The difficulty at this site is that it asks for several kinds of chemistry at once. The target, an SCP2 sterol-binding domain-containing protein from Myxococcia, presents helices and a strand rich in acidic side chains, beside a compact loop made largely of glycine. An antibody has to answer the negative charge, cover a small greasy patch, and still come close to a backbone with few side chains to grip. No measured affinities stand behind anything below: the structures and the binding outcomes are all computed predictions.

Target sequence: MMSDLTPQEIFEERIAEGLRKNPDEAKRINAVFQFKISGPDGGDWVVDLTVPEVREEVATDAQCTVTMRDKDFVDMVEGTLAPTQAFMTGKLGVDGDIGLAMKLQAIFNLQG

Starting antibody Fv, heavy chain (HC) and light chain (LC): VH: EVKLVESGGGLVKPGGSLKLSCAASGFDISEFRMSWIRQTPEKRLEWVATIRALSGDTYYPDSVKGRFTISKDNARNTLYLQMSSLRSGDTALYYCTRPSKGGYGLAVWGQGTTVTVSS VL: DVLMTQTPLSLPVSLGDQASISCRSSQSLVSRSRLNYFEWYLQKPGQSPKLLIYKVSERFSGVPDRFSGSGSGTDFTLKISRVEAEDLGVYYCFQRLGAQLTFGSGTKLEIK

Numbering runs sequentially along each chain as shown, so it won't match the usual antibody schemes. On the target, Glu9, Glu12 and Glu13 lie on helices, Glu56 on a strand and Glu57 in a loop. The glycine-rich stretch runs from Gly39 to Gly43, with Asp44 next to it. In the starting complex, HC Arg33 and LC Arg96 both form salt bridges with the target's Glu56, while HC Glu31 sits against its Val58. Each variant below is compared with the best design so far.

Take HC L54E/LC G98Y to begin. HC Leu54, in CDR-H2, lies against the target's Gln34, Lys36, Asp44 and Val58, and its backbone hydrogen-bonds to Asp44. LC Gly98, in CDR-L3, only grazes Gln8. Predicted status of this pair: affinity greatly diminished versus the best design so far, which stays as it was. Neither new side chain settles into a reliable position in the computed complex. A likely problem is that Glu54 puts a negative charge near Asp44 where a greasy side chain had been, but the pair can't show how much Tyr98 contributes.

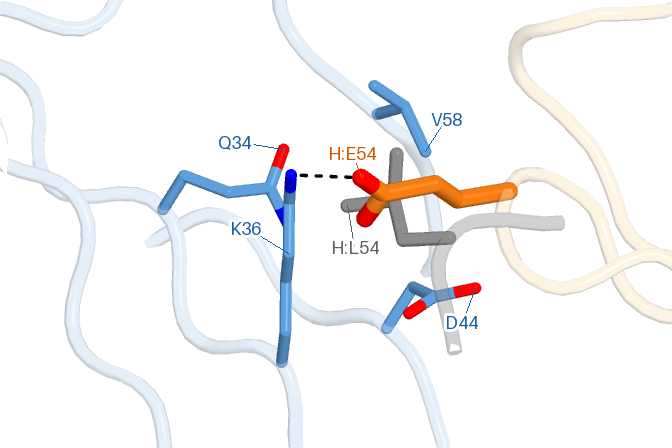
Close-up of HC L54E, with the old side chain in gray, the new one in orange and the target's Gln34, Lys36, Asp44 and Val58 in blue. Dashes in these pictures mark polar contacts in a single prediction; the text goes by what most predictions agree on, which may be fewer bonds.

Next is HC G102E, a single replacement in CDR-H3. Gly102 has no side chain to offer; its backbone hydrogen-bonds to the target's Glu57. Predicted summary for G102E: a setback, so the glycine stays. Glu102 has no dependable placement, so there are no new contacts to read. The probable reason is that it adds both bulk and negative charge next to an acidic stretch of the target.

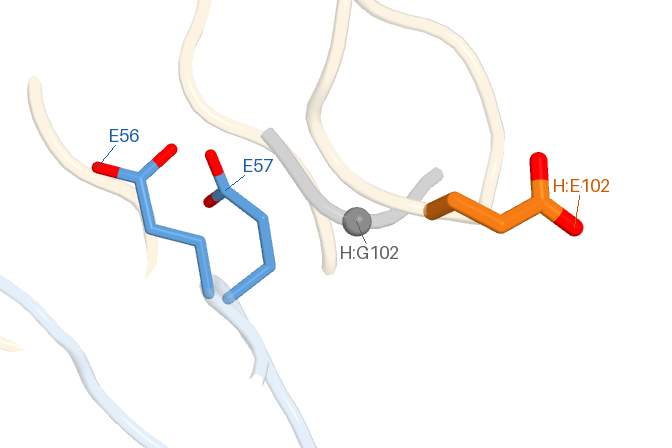
Close-up of HC G102E with the target's Glu56 and Glu57.

The next variant is LC V30L/Y37R, both in CDR-L1. Val30 has no lasting contact with the target. Tyr37 rests on Gln8 and Glu12 and hydrogen-bonds to Glu12 and Glu56. With both replacements in place, the complex is predicted to be more stable than the best design so far, and the pair is carried forward. Arg37 now forms salt bridges with Glu12 and Glu56, and both contacts and hydrogen-bonds to Gln8. Nearby, LC Ser33 gains a hydrogen bond to Gln8 and loses its contact with Glu9. Positive charge facing two acids is the plausible gain, although Leu30, which still has no steady contact, was never tested separately.

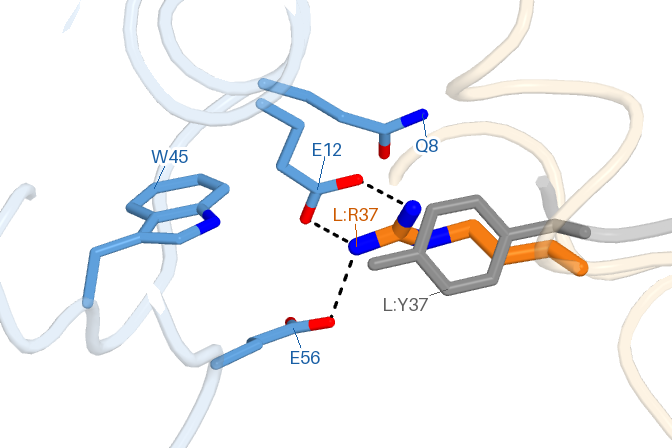
Close-up of LC Y37R with the target's Gln8, Glu12, Trp45 and Glu56.

LC S33N changes the neighborhood of that arginine. Ser33 touches Gln8 and Glu13 and hydrogen-bonds to both, through its side chain and its backbone. After S33N, the binder is predicted to show a large loss in affinity relative to the best design so far, so Ser33 stays. Asn33 still touches Gln8 and keeps the backbone hydrogen bond to Glu13, but the side-chain hydrogen bonds are gone, as is the backbone one to Gln8. LC Arg32 moves against Glu13 without making up the difference. Asparagine is polar too, so its larger size is the likelier culprit.

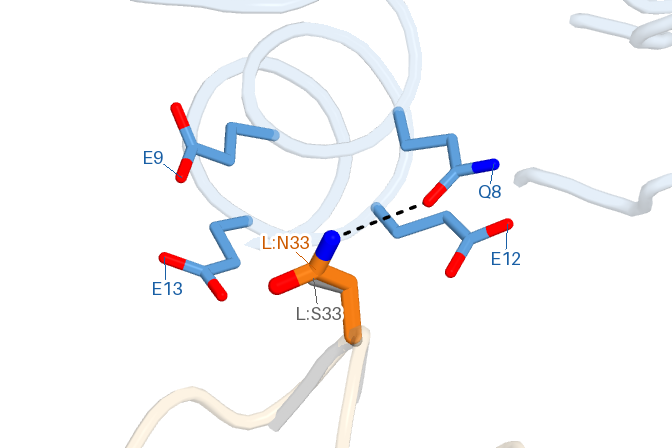
Close-up of LC S33N with the target's Gln8, Glu9, Glu12 and Glu13.

HC D57S/LC R37Q touches both chains. HC Asp57, in CDR-H2, sits against the target's Ser38, and its side chain hydrogen-bonds to the backbone of Gly39. LC Arg37 holds the salt bridges to Glu12 and Glu56 described above. Relative to the best design so far, this pair is predicted to weaken the association with the target severely, and neither replacement is kept. Neither new side chain is placed with any confidence. Both replacements remove a charge, and glutamine cannot form a salt bridge with either acid, but the damage can't be divided between the two positions here.

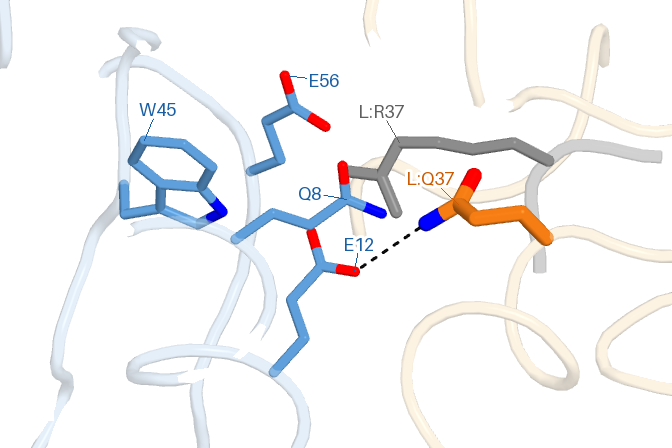
Close-up of LC R37Q with the target's Gln8, Glu12, Trp45 and Glu56.

HC G102A returns to the CDR-H3 glycine with the smallest side chain available. The contact at stake is again the backbone hydrogen bond to Glu57. Predicted status of G102A: affinity diminished versus the best design so far, and Gly102 remains. Ala102 merely skims Glu56 and Glu57, the hydrogen bond to Glu57 disappears, and LC Arg32 loses its backbone hydrogen bond to Glu13. Since alanine carries no charge, this suggests that even a little bulk is unwelcome here.

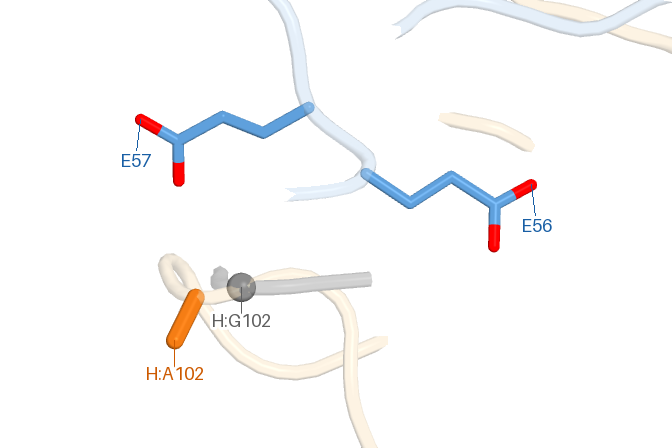
Close-up of HC G102A with the target's Glu56 and Glu57.

HC G103R is one residue along. Gly103 makes only slight contact with the target's Glu56. Predicted summary for G103R: a setback, and the best design so far is unchanged. Yet Arg103 lies against Glu56 and Glu57, and its side chain hydrogen-bonds to the backbone of Glu56. On paper that is more contact, with a positive charge near acids, so the contacts do not explain the loss.

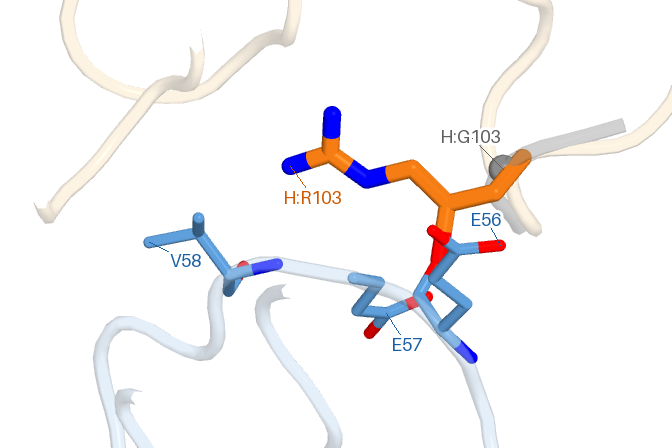
Close-up of HC G103R with the target's Glu56, Glu57 and Val58.

HC S55Y/G102E combines a CDR-H2 replacement with the glutamate already seen in CDR-H3. Ser55 is a small residue resting on the target's Lys36 and Ser38; Gly102 supplies its backbone hydrogen bond to Glu57. With both replacements, the complex is predicted to be far less stable, and neither is adopted. Neither Tyr55 nor Glu102 has a trustworthy position. G102E is already unfavorable alone, so S55Y evidently does not rescue it; the larger tyrosine may add trouble of its own, but it was never tried separately.

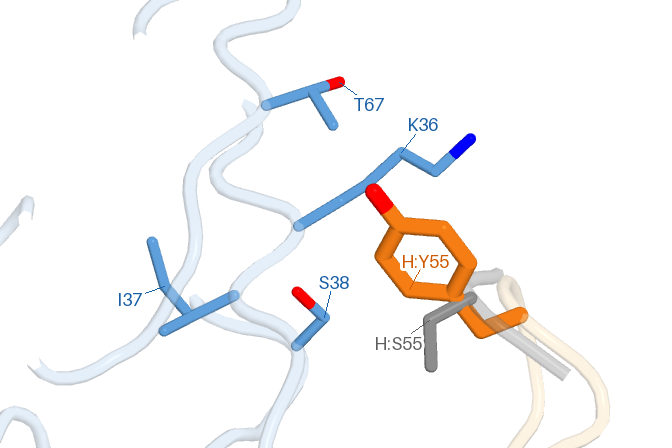
Close-up of HC S55Y with the target's Lys36, Ile37, Ser38 and Thr67.

HC G102S/LC S31N puts a small polar side chain at the same glycine and changes CDR-L1 as well. LC Ser31 only brushes the target's Glu13. After this pair, the binder is predicted to show a large loss in affinity relative to the best design so far, which stands. Neither replacement is modelled in a clear position. Added bulk at 102 is again a reasonable suspect, but the share due to Asn31 is unknown.

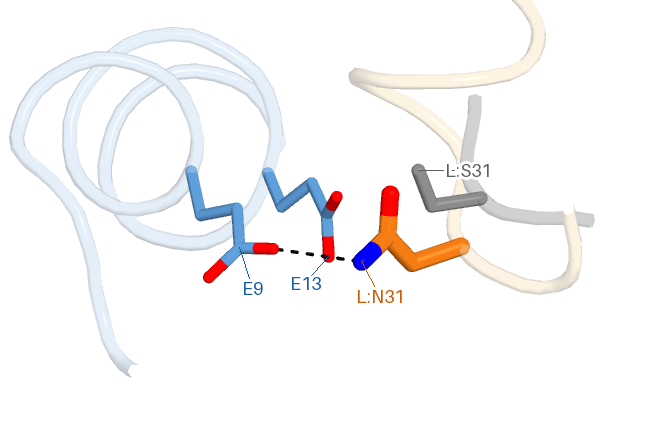
Close-up of LC S31N with the target's Glu9 and Glu13.

HC D57T tests the CDR-H2 aspartate by itself. Asp57 touches Ser38 and hydrogen-bonds through its side chain to the backbone of Gly39. Relative to the best design so far, D57T is predicted to weaken the association with the target severely, so the aspartate stays. Thr57 finds no well-defined place. Threonine is similar in size but has no charge, which suggests that the carboxylate matters to this contact.

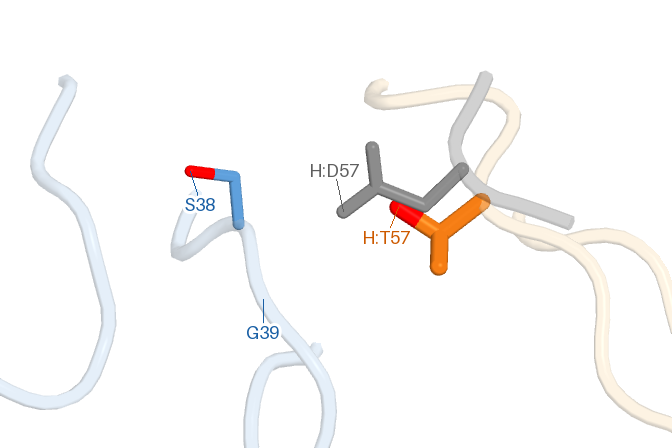
Close-up of HC D57T with the target's Ser38 and Gly39.

HC F32Y/LC S33N pairs a residue without steady target contact, Phe32 in CDR-H1, with the serine that hydrogen-bonds to Gln8 and Glu13. Predicted status of this pair: affinity greatly diminished versus the best design so far, and both original residues remain. Tyr32 makes no steady contact either. Asn33 touches Gln8 and Glu9 and keeps its backbone hydrogen bond to Glu13, but again lacks the side-chain hydrogen bonds. That matches S33N alone, so the asparagine is probably enough to account for much of the loss.

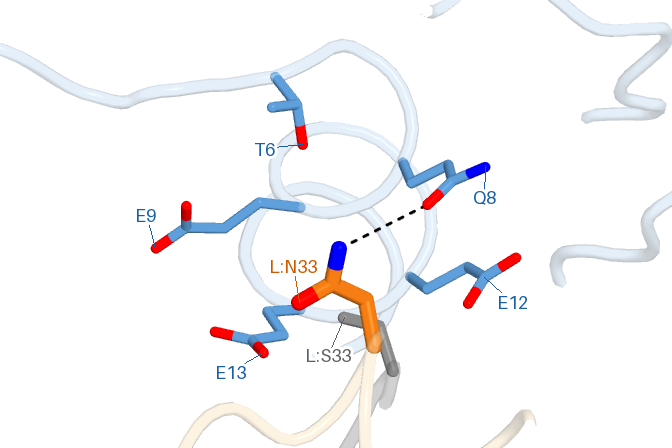
Close-up of LC S33N with the target's Thr6, Gln8, Glu9, Glu12 and Glu13.

HC R52Q addresses the glycine-rich loop. Arg52, in CDR-H2, lies against Gly42 and Gly43, and its side chain hydrogen-bonds to the backbone of Gly39, Pro40 and Gly42. Predicted summary for R52Q: a large improvement, and Gln52 becomes part of the best design so far. The new side chain rests on Gly43 and Asp44 and hydrogen-bonds to Asp44. A shorter, neutral side chain may suit this compact loop better, but the listed hydrogen bonds are fewer than before, so the contacts alone do not account for so large a gain.

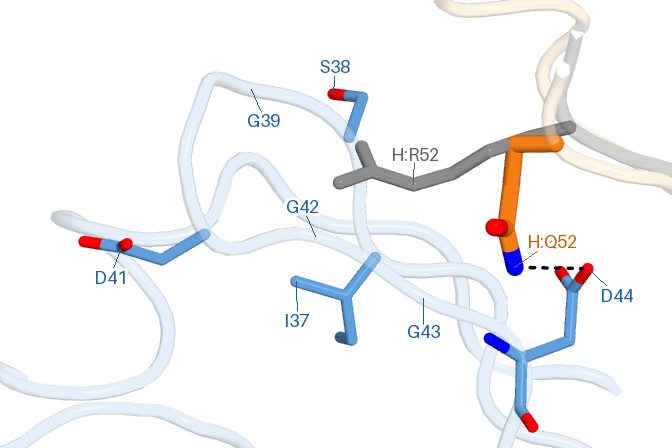
Close-up of HC R52Q with the target's Ile37, Ser38, Gly39, Asp41, Gly42, Gly43 and Asp44.

LC R37S isolates the CDR-L1 arginine. Arg37 forms salt bridges with Glu12 and Glu56. With serine there instead, the complex is predicted to be less stable than the best design so far, and Arg37 is retained. Ser37 just reaches Gln8, and both salt bridges vanish. HC Gln52 gains a side-chain hydrogen bond to the backbone of Gly42 but loses its contact with Gly43. The lost positive charge is the likely reason.

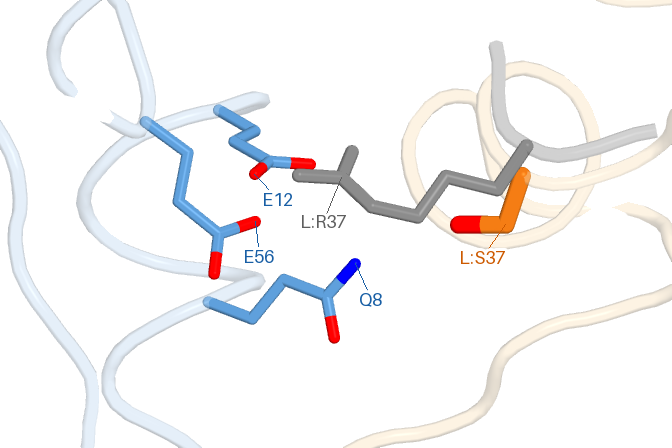
Close-up of LC R37S with the target's Gln8, Glu12 and Glu56.

HC L54Y/LC S31N revisits two positions together. Leu54 covers Gln34, Lys36, Asp44 and Val58; Ser31 has only marginal contact with Glu13. After this pair, the binder is predicted to show a large loss in affinity relative to the best design so far, so neither is carried forward. Tyr54 keeps Lys36, Val58 and the backbone hydrogen bond to Asp44, but loses contact with Gln34 and the side of Asp44. Asn31 now rests on Glu13, and HC Gln52 loses Gly43. The bulkier, aromatic Tyr54 may fit less well than leucine, though Asn31 clouds the verdict.

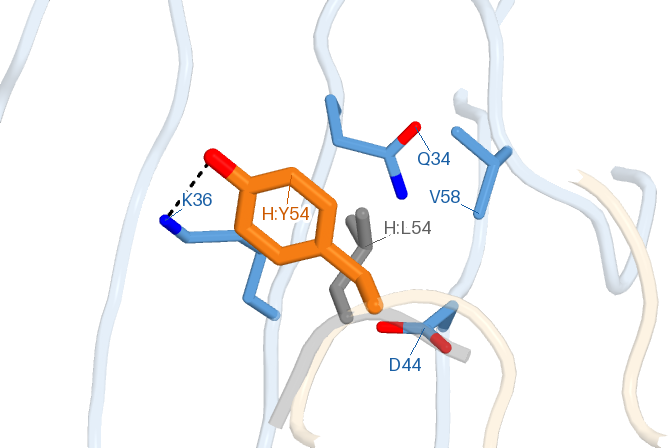
Close-up of HC L54Y with the target's Gln34, Lys36, Asp44 and Val58.

The best design overall is therefore the one carrying LC V30L/Y37R and HC R52Q, predicted to bind far better than the starting antibody.

Best design, HC and LC: VH: EVKLVESGGGLVKPGGSLKLSCAASGFDISEFRMSWIRQTPEKRLEWVATIQALSGDTYYPDSVKGRFTISKDNARNTLYLQMSSLRSGDTALYYCTRPSKGGYGLAVWGQGTTVTVSS VL: DVLMTQTPLSLPVSLGDQASISCRSSQSLLSRSRLNRFEWYLQKPGQSPKLLIYKVSERFSGVPDRFSGSGSGTDFTLKISRVEAEDLGVYYCFQRLGAQLTFGSGTKLEIK

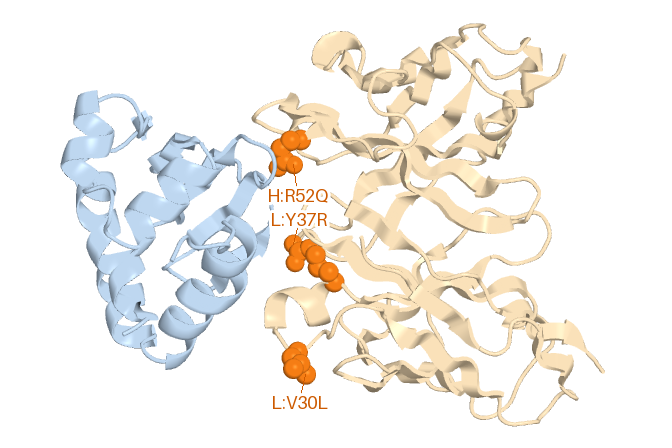
The whole final complex, with the target in pale blue, the binder in pale orange, and the side chains that differ from the start as orange spheres.

What the predictions favor, then, is a positive side chain where the target is acidic. LC Arg37 faces Glu12 and Glu56, and HC Arg33 and LC Arg96 also pair with Glu56. Losing the charge at LC 37 is unfavorable with serine alone, and with glutamine in a pair. More arginine is not automatically better: HC G103R is predicted to hurt, and LC Arg32 sits near the target's own Arg20, a possible source of repulsion.

Around the glycine-rich loop, the predictions favor a neutral, polar glutamine at HC 52 over arginine, and an acid at HC 57 to hydrogen-bond to the backbone of Gly39. HC 54 appears to want a medium-sized greasy side chain against Lys36 and Val58; glutamate and tyrosine both fare badly there, though each was tested alongside another replacement. LC 33 favors a small hydroxyl side chain, serine, over asparagine.

Finally, leave HC 102 as glycine: alanine and glutamate are each unfavorable alone, and serine fares badly in a pair. Avoid bulk there, avoid extra negative charge beside the target's acids, and treat HC S55Y, LC S31N and LC G98Y as unresolved, since none was tested by itself.